Scientist: What is the target, and what are we starting from?

Colleague: The target is a nucleotidyltransferase domain-containing protein from the TACK group of archaea; enzymes of this family transfer nucleotides onto other molecules. The binder is a 77-residue minibinder.

Target sequence: MSLEKIKEPYRSLIEKLLDLLLSKLGDKLVSVIVYGSVARGSARKDSDIDLLIIAESLPKSRMMRQKLFLSIEGNLEPLMNDLWDKGFYLDFSPIMLSPEEASKIRPIYLDMVEDSIILYDKNGFFKSRLNGVT

Starting binder sequence: QIDIKMLKKYLEKVFLEQVEKTGRKIKVDEFLKFIDSSDLNIILEAVNKSGGKSPKRIYKILKRFVKALLDEYEENQ

Co-folded model of the target and the binder:
């Protein structure tokens, strides 16, 4: 449903990423949100895919979070390389937050109020916080 | 495989590109001071494990780490 708002080649890539996030993080995964140009439908071939990922039990180190994301996305490397060969110079741009960190009001949430696409949201965690910003 | 000296050079290059692209006003020496040895080791391990022999893949990995470092730097201001 919400994935239908996202254009190819981003939709298929994001769908596969969501499956990997669910598989690797399981019950720890709280929310997955696409925002930015991909969510607005204005992405260029060189646009990154902006993601907000909320999960429990994340490492405190932001560098360790990026390392975790790399391990999750590993199976997508051949597909992403193929897209690069076709002129889509895209990459994921993940922000990973704990539920506690995500509960604080953040300037980036203002960019998400009208244009974000919520792909996964356990118990409405992110949706309820987004409503609080308005 | 890359070492710490080469990693620092790549991080500086990617940092300068990201600052130019986003219009941020962070000096490279301030950014490099912000990166401690623990961060460098985490990044080095990730690049050597996940970057393979592909310069494009290594660049993508470094760009993600630089973006995360920039976000962390700004939060500590």

Scientist: What does the target's site look like?

Colleague: Mostly helical. The target offers greasy side chains (M63, M64, F69, L70, M80, W84) among charged ones: R62 and K67 are positive, E73, E77 and D85 negative. Loop residues D48 and D91 add negative charge, and a strand contributes F92, S93 and P94. The binder meets this with its third and fourth helices. I42, I43, I61, F65 and L69 supply nonpolar contacts, while K56, R57, K60, K63, R64 and K67 bring positive charge. All of this, the poses as well as the gains and losses, is a structure prediction model's expectation, and real binding may differ.

Scientist: Start with R64P, on helix 4. What happens to the template?

Colleague: Predicted affinity is essentially unchanged, so the template stays. The binder's R64 packs against the target's F69 and forms salt bridges with E73 and D91. P64 has only marginal contact with Q66, F92 and P94. Losing that charge looks costly, but the binder's K60 and K63 both form salt bridges with D91 in the new model, which may compensate.

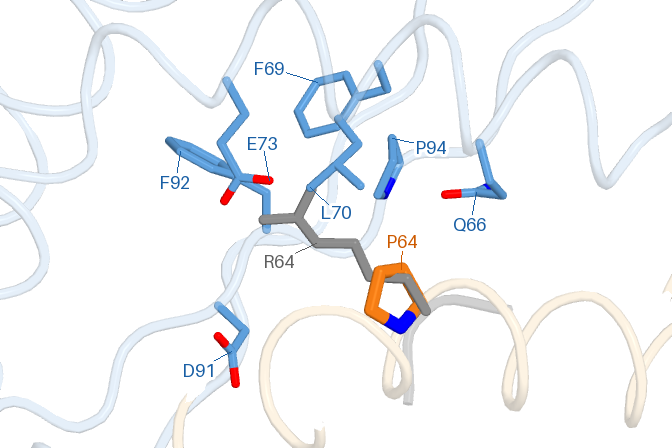
Close-up of R64P, old side chain gray and new one orange, with target residues including E73, D91 and F69 in blue. These views use one predicted model apiece and draw its polar contacts as dashes; the discussion ignores those that don't recur across predictions.

Scientist: And D39F, on helix 3?

Colleague: This candidate is predicted to bind about as well as the template, which is kept. D39 rests against the target's M63, and so does F39. The larger aromatic ring gains no additional target residue, and the binder's I42 loses its contacts with M63 and M64, so the added bulk probably brings little net benefit.

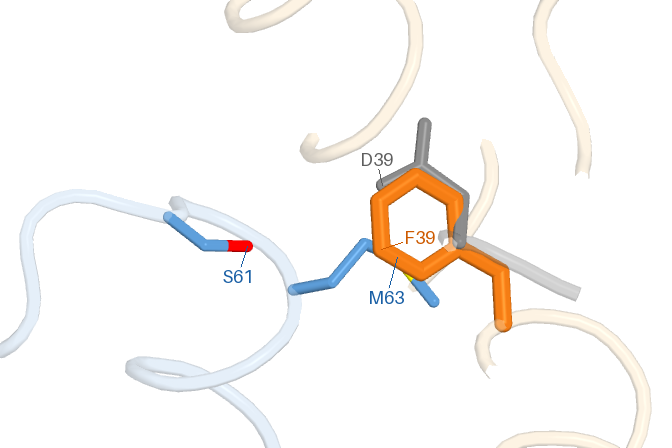
Close-up of D39F with the target's S61 and M63.

Scientist: Next is a pair on helix 4, F65M + L69V. Does the template tolerate it?

Colleague: Predicted binding is weaker, and the template is retained. F65 touches the target's M63, Q66 and L70; M65 keeps the first two but loses L70. At position 69, both leucine and the smaller valine touch M63. Reduced nonpolar contact is a plausible cause, though the two mutations can't be separated here.

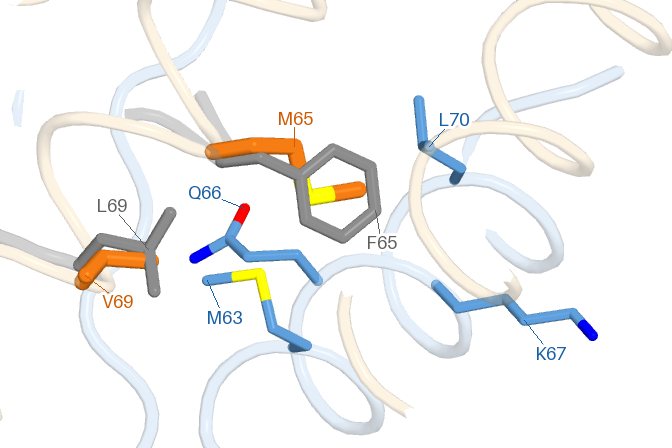
Close-up of F65M + L69V with the target's M63, Q66, K67 and L70.

Scientist: What about K63Q, also on helix 4?

Colleague: It underperforms in silico, so K63 stays. The lysine forms a salt bridge with the target's D48, whereas Q63 has no lasting contact with the target. Glutamine is polar but uncharged, so it cannot replace that ionic pairing, which likely explains the loss.

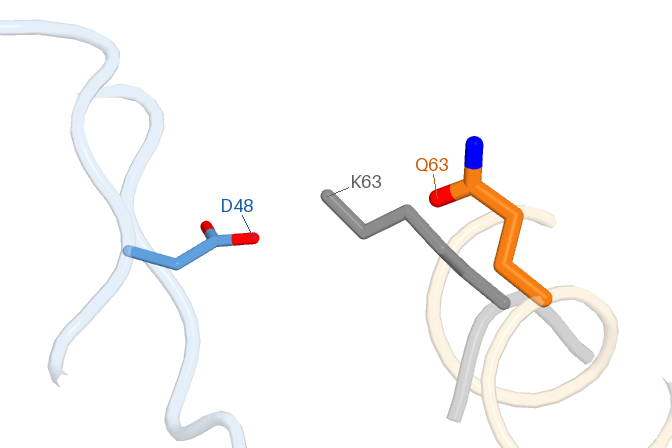
Close-up of K63Q with the target's D48.

Scientist: Then K60R, which keeps the positive charge?

Colleague: This one is predicted to bind more tightly, and it becomes the template. K60 packs on the target's W84 and D91. R60 keeps both, adds M80, forms a salt bridge with E77 and hydrogen-bonds to N81. Arginine's larger, charged end probably suits this mix of acidic, polar and aromatic neighbors. Nearby, the binder's K56 also gains a salt bridge with D85.

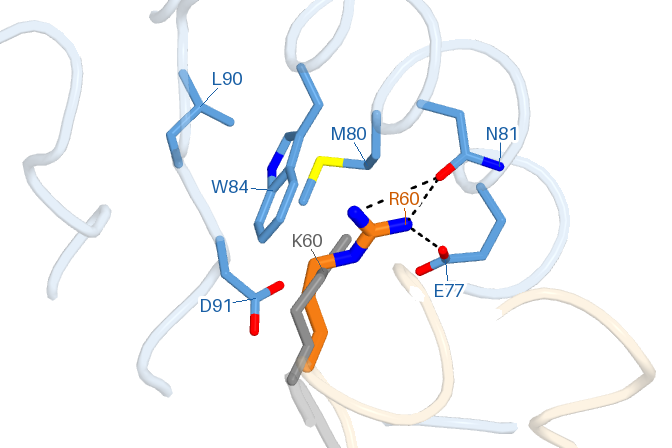
Close-up of K60R with target residues including E77, M80, N81, W84 and D91.

Scientist: With R60 in place, how does F65Y do?

Colleague: The calculation sees no real difference, so F65 remains. Y65 keeps the contacts with the target's M63, Q66 and L70, and its side chain adds a hydrogen bond to the backbone of K67. Elsewhere, the binder's E45 and E72 lose their packing on K67 and R62. Tyrosine preserves the aromatic ring, which may be why the swap is tolerated.

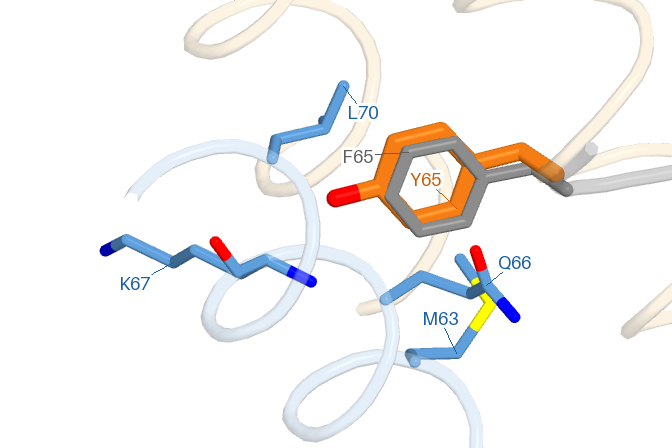
Close-up of F65Y with the target's M63, Q66, K67 and L70.

Scientist: Now K63S + F65Q, two helix 4 mutations together?

Colleague: Predicted affinity is much lower, and the template holds. S63 loses the salt bridge with the target's D48 and makes no stable contact of its own. Q65 still touches M63 and Q66 but not L70. The binder's K67 loses its salt bridge with D48 as well. Charge and aromatic surface disappear together, a likely reason for the large drop, but their shares are unknown.

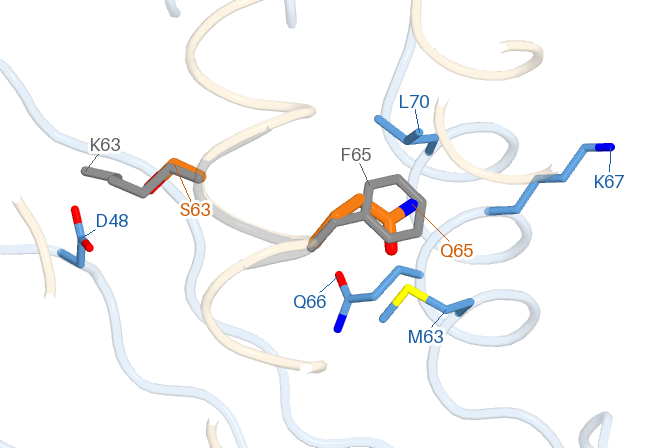
Close-up of K63S + F65Q with the target's D48, M63, Q66, K67 and L70.

Scientist: Back to helix 3: D39Q?

Colleague: It comes out level with the template, which doesn't change. Q39 touches the target's M63, just as D39 does. The binder's E45 no longer packs on K67, but that has no clear effect on the prediction. Removing the negative charge at 39 seems to matter little, perhaps because M63 is uncharged.

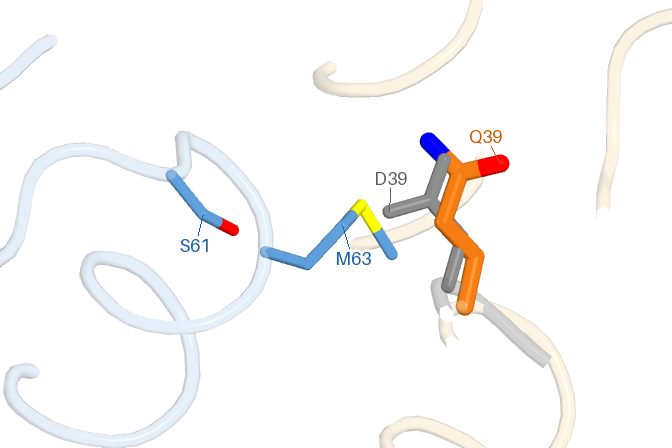
Close-up of D39Q with the target's S61 and M63.

Scientist: I42T + E75A touches both helices. What does that do?

Colleague: It is disfavored by the calculation, and the template stands. I42 packs on the target's M63 and M64; T42 reaches only M63. On helix 4, E75 forms a salt bridge with R62, and A75 makes no steady contact. A smaller, more polar residue at 42 and a lost charge at 75 could each hurt, and this candidate can't tell us which matters more.

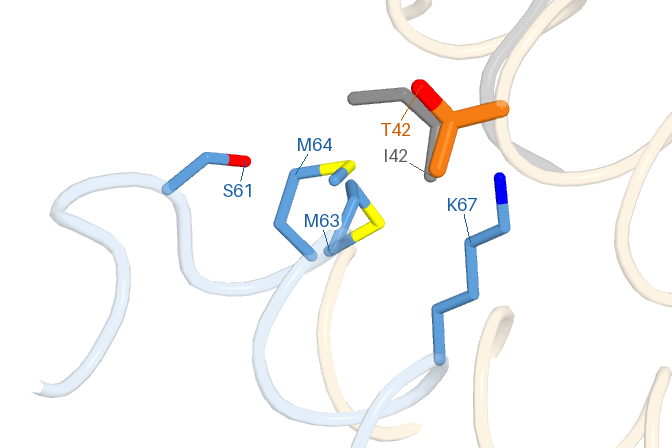
Close-up of I42T, from the I42T + E75A pair, with the target's S61, M63, M64 and K67.

Scientist: R57A removes a charge too. Is that equally costly?

Colleague: No, predicted binding is about the same, though R57 stays in the template. R57 forms salt bridges with the target's E73 and E77, while A57 only packs on E77. In the new model, the binder's K53 moves onto E77 and S54 hydrogen-bonds to N81. Those contacts may offset the missing charge.

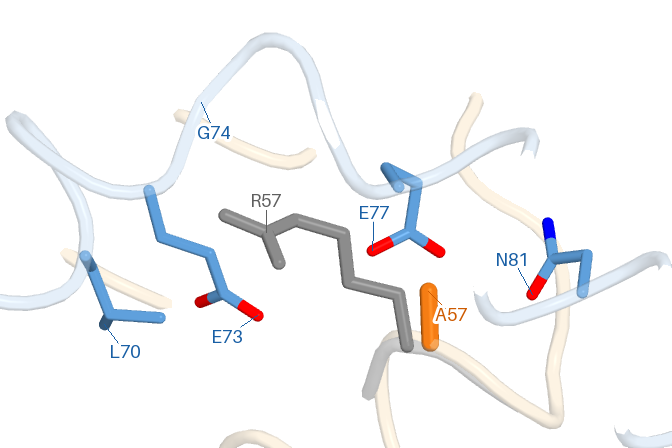
Close-up of R57A with the target's L70, E73, G74, E77 and N81.

Scientist: What about K63R + R64K, where neighboring lysine and arginine trade places?

Colleague: The pair outperforms the template in silico and replaces it. K63 has a salt bridge with the target's D48; R63 has one with D48 and another with D91. K64 keeps R64's salt bridges with E73 and D91 and its packing on F69, then adds contacts with L70, F92 and P94 and a hydrogen bond to the backbone of F92. Both positions stay positive beside acidic residues, which fits the gain, but neither mutation can claim it alone.

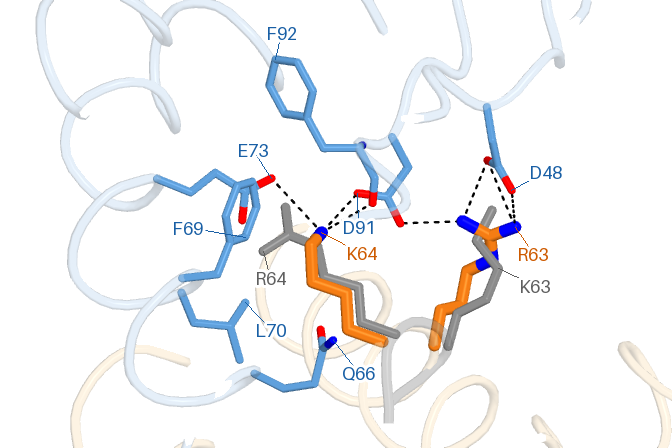
Close-up of K63R + R64K with target residues including D48, E73, D91, F69 and F92.

Scientist: On that new template, does K56R help in the same way as K60R?

Colleague: It doesn't; predicted affinity barely moves, and K56 stays. Both side chains pack on the target's W84 and form a salt bridge with D85. K56 also packs on N81, while R56 hydrogen-bonds to that residue's backbone. Since the charge pairing is already present, arginine probably has little to add.

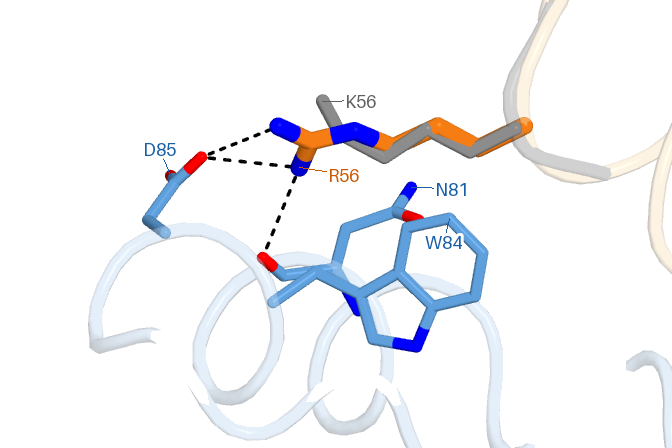
Close-up of K56R with the target's N81, W84 and D85.

Scientist: S50F puts a large aromatic residue on helix 3. Outcome?

Colleague: It is favored by the calculation and becomes the template. S50 has no steady contact with the target, but F50 packs on L70 and S71. A few contacts shift elsewhere, including the loss of K64's hydrogen bond to the backbone of F92. The new nonpolar contact with L70 is the likeliest source of the gain.

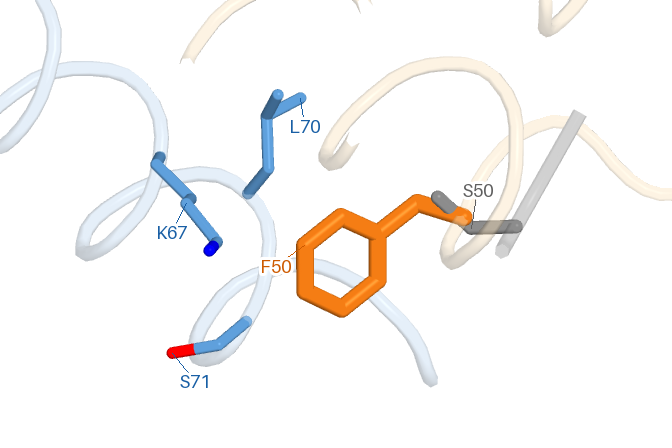
Close-up of S50F with the target's K67, L70 and S71.

Scientist: Can aromatics help elsewhere, as in R60Y + L69Y?

Colleague: Not in this pair: it is predicted to bind more weakly, so the template is kept. R60 has the salt bridge with the target's E77, the hydrogen bond to N81 and packing on M80, W84 and D91. Y60 keeps only W84 and D91. At 69, leucine packs on M63, while tyrosine makes just slight contact. Losing the positive charge at 60 is a reasonable suspect, but L69Y may contribute.

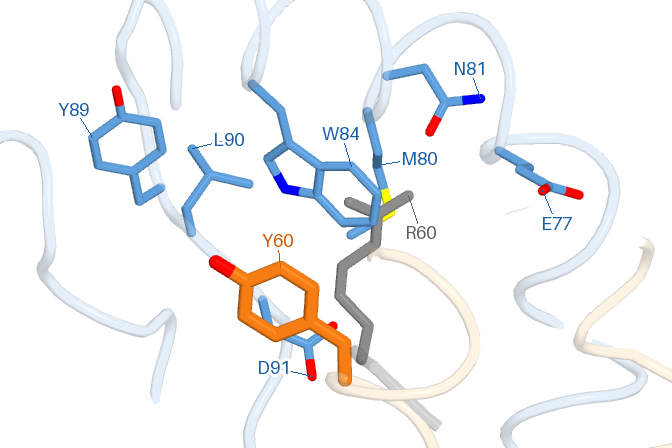
Close-up of R60Y, from the R60Y + L69Y pair, with target residues including E77, M80, N81, W84 and D91.

Scientist: Does K56R fare any differently now that F50 is present?

Colleague: It again makes no clear difference, and K56 remains. R56 retains the packing on the target's W84 and the salt bridge with D85, and adds a hydrogen bond to the backbone of N81. That extra bond doesn't register as stronger predicted binding, and the contacts don't show why.

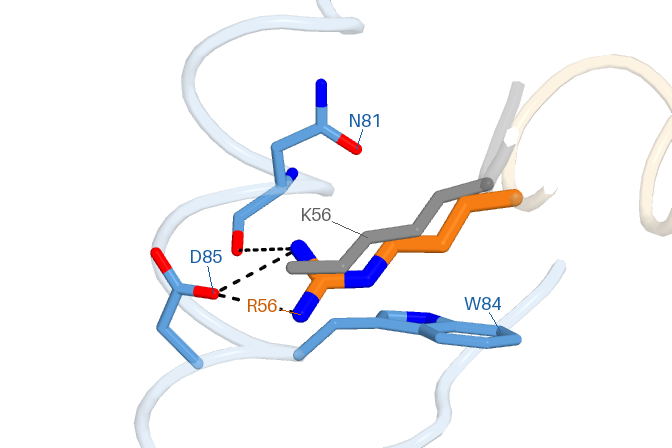
Close-up of K56R in the template carrying F50, with the target's N81, W84 and D85.

Scientist: And K49E, reversing a charge on helix 3?

Colleague: The prediction is neutral, so K49 stays. K49 has no steady contact with the target, and E49 only grazes K67. Opposite charges could attract there, but so slight a contact probably contributes little.

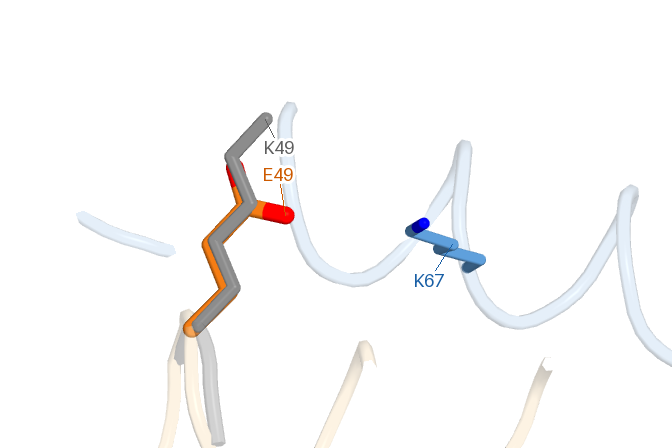
Close-up of K49E with the target's K67.

Scientist: So which design finishes as the best?

Colleague: The template carrying S50F, K60R, K63R and R64K. Its predicted binding is far stronger than the starting design's.

Final binder sequence: QIDIKMLKKYLEKVFLEQVEKTGRKIKVDEFLKFIDSSDLNIILEAVNKFGGKSPKRIYRILRKFVKALLDEYEENQ

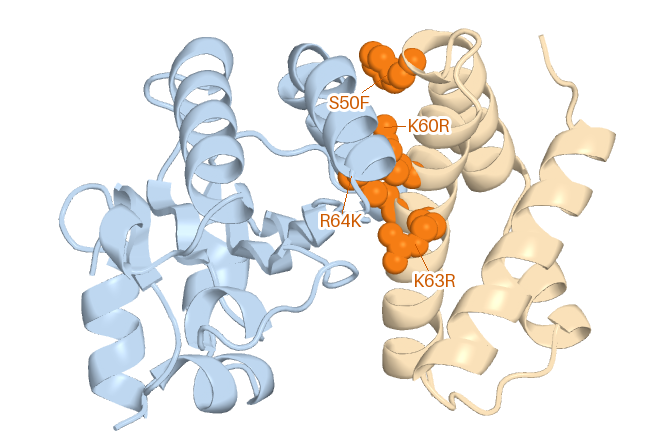
The whole final complex, target in pale blue and binder in pale orange, with the side chains that differ from the start as orange spheres.

Scientist: What does this target want from a binder, then?

Colleague: The predictions favor a helix 4 rich in positive charge facing the target's acidic residues. Position 60 does best with arginine, near E77, N81 and W84. Position 63 needs a positive side chain near D48: glutamine alone weakens the prediction. Lysine at 64 works well alongside R63, though the near-neutral R64P warns against calling 64 indispensable.

Scientist: And the greasy part?

Colleague: Nonpolar side chains suit the patch around M63 and L70. At 65, an aromatic is the safe choice, since phenylalanine and tyrosine score alike; methionine and glutamine appear only in weaker pairs. Phenylalanine at 50 adds useful contact with L70. Keeping isoleucine at 42 and leucine at 69 is sensible, but the evidence comes from paired mutations, as it does for glutamate at 75 facing R62.

Scientist: Where is there freedom, and what should be avoided?

Colleague: Positions 39, 49, 56 and 57 tolerate the mutations tried. The main things to avoid are removing the positive charge at 63 and, with less certainty, replacing R60 with an uncharged aromatic or trimming the nonpolar contacts at 42, 65 and 69. A new contact alone is no guarantee of stronger predicted binding, as K56R shows.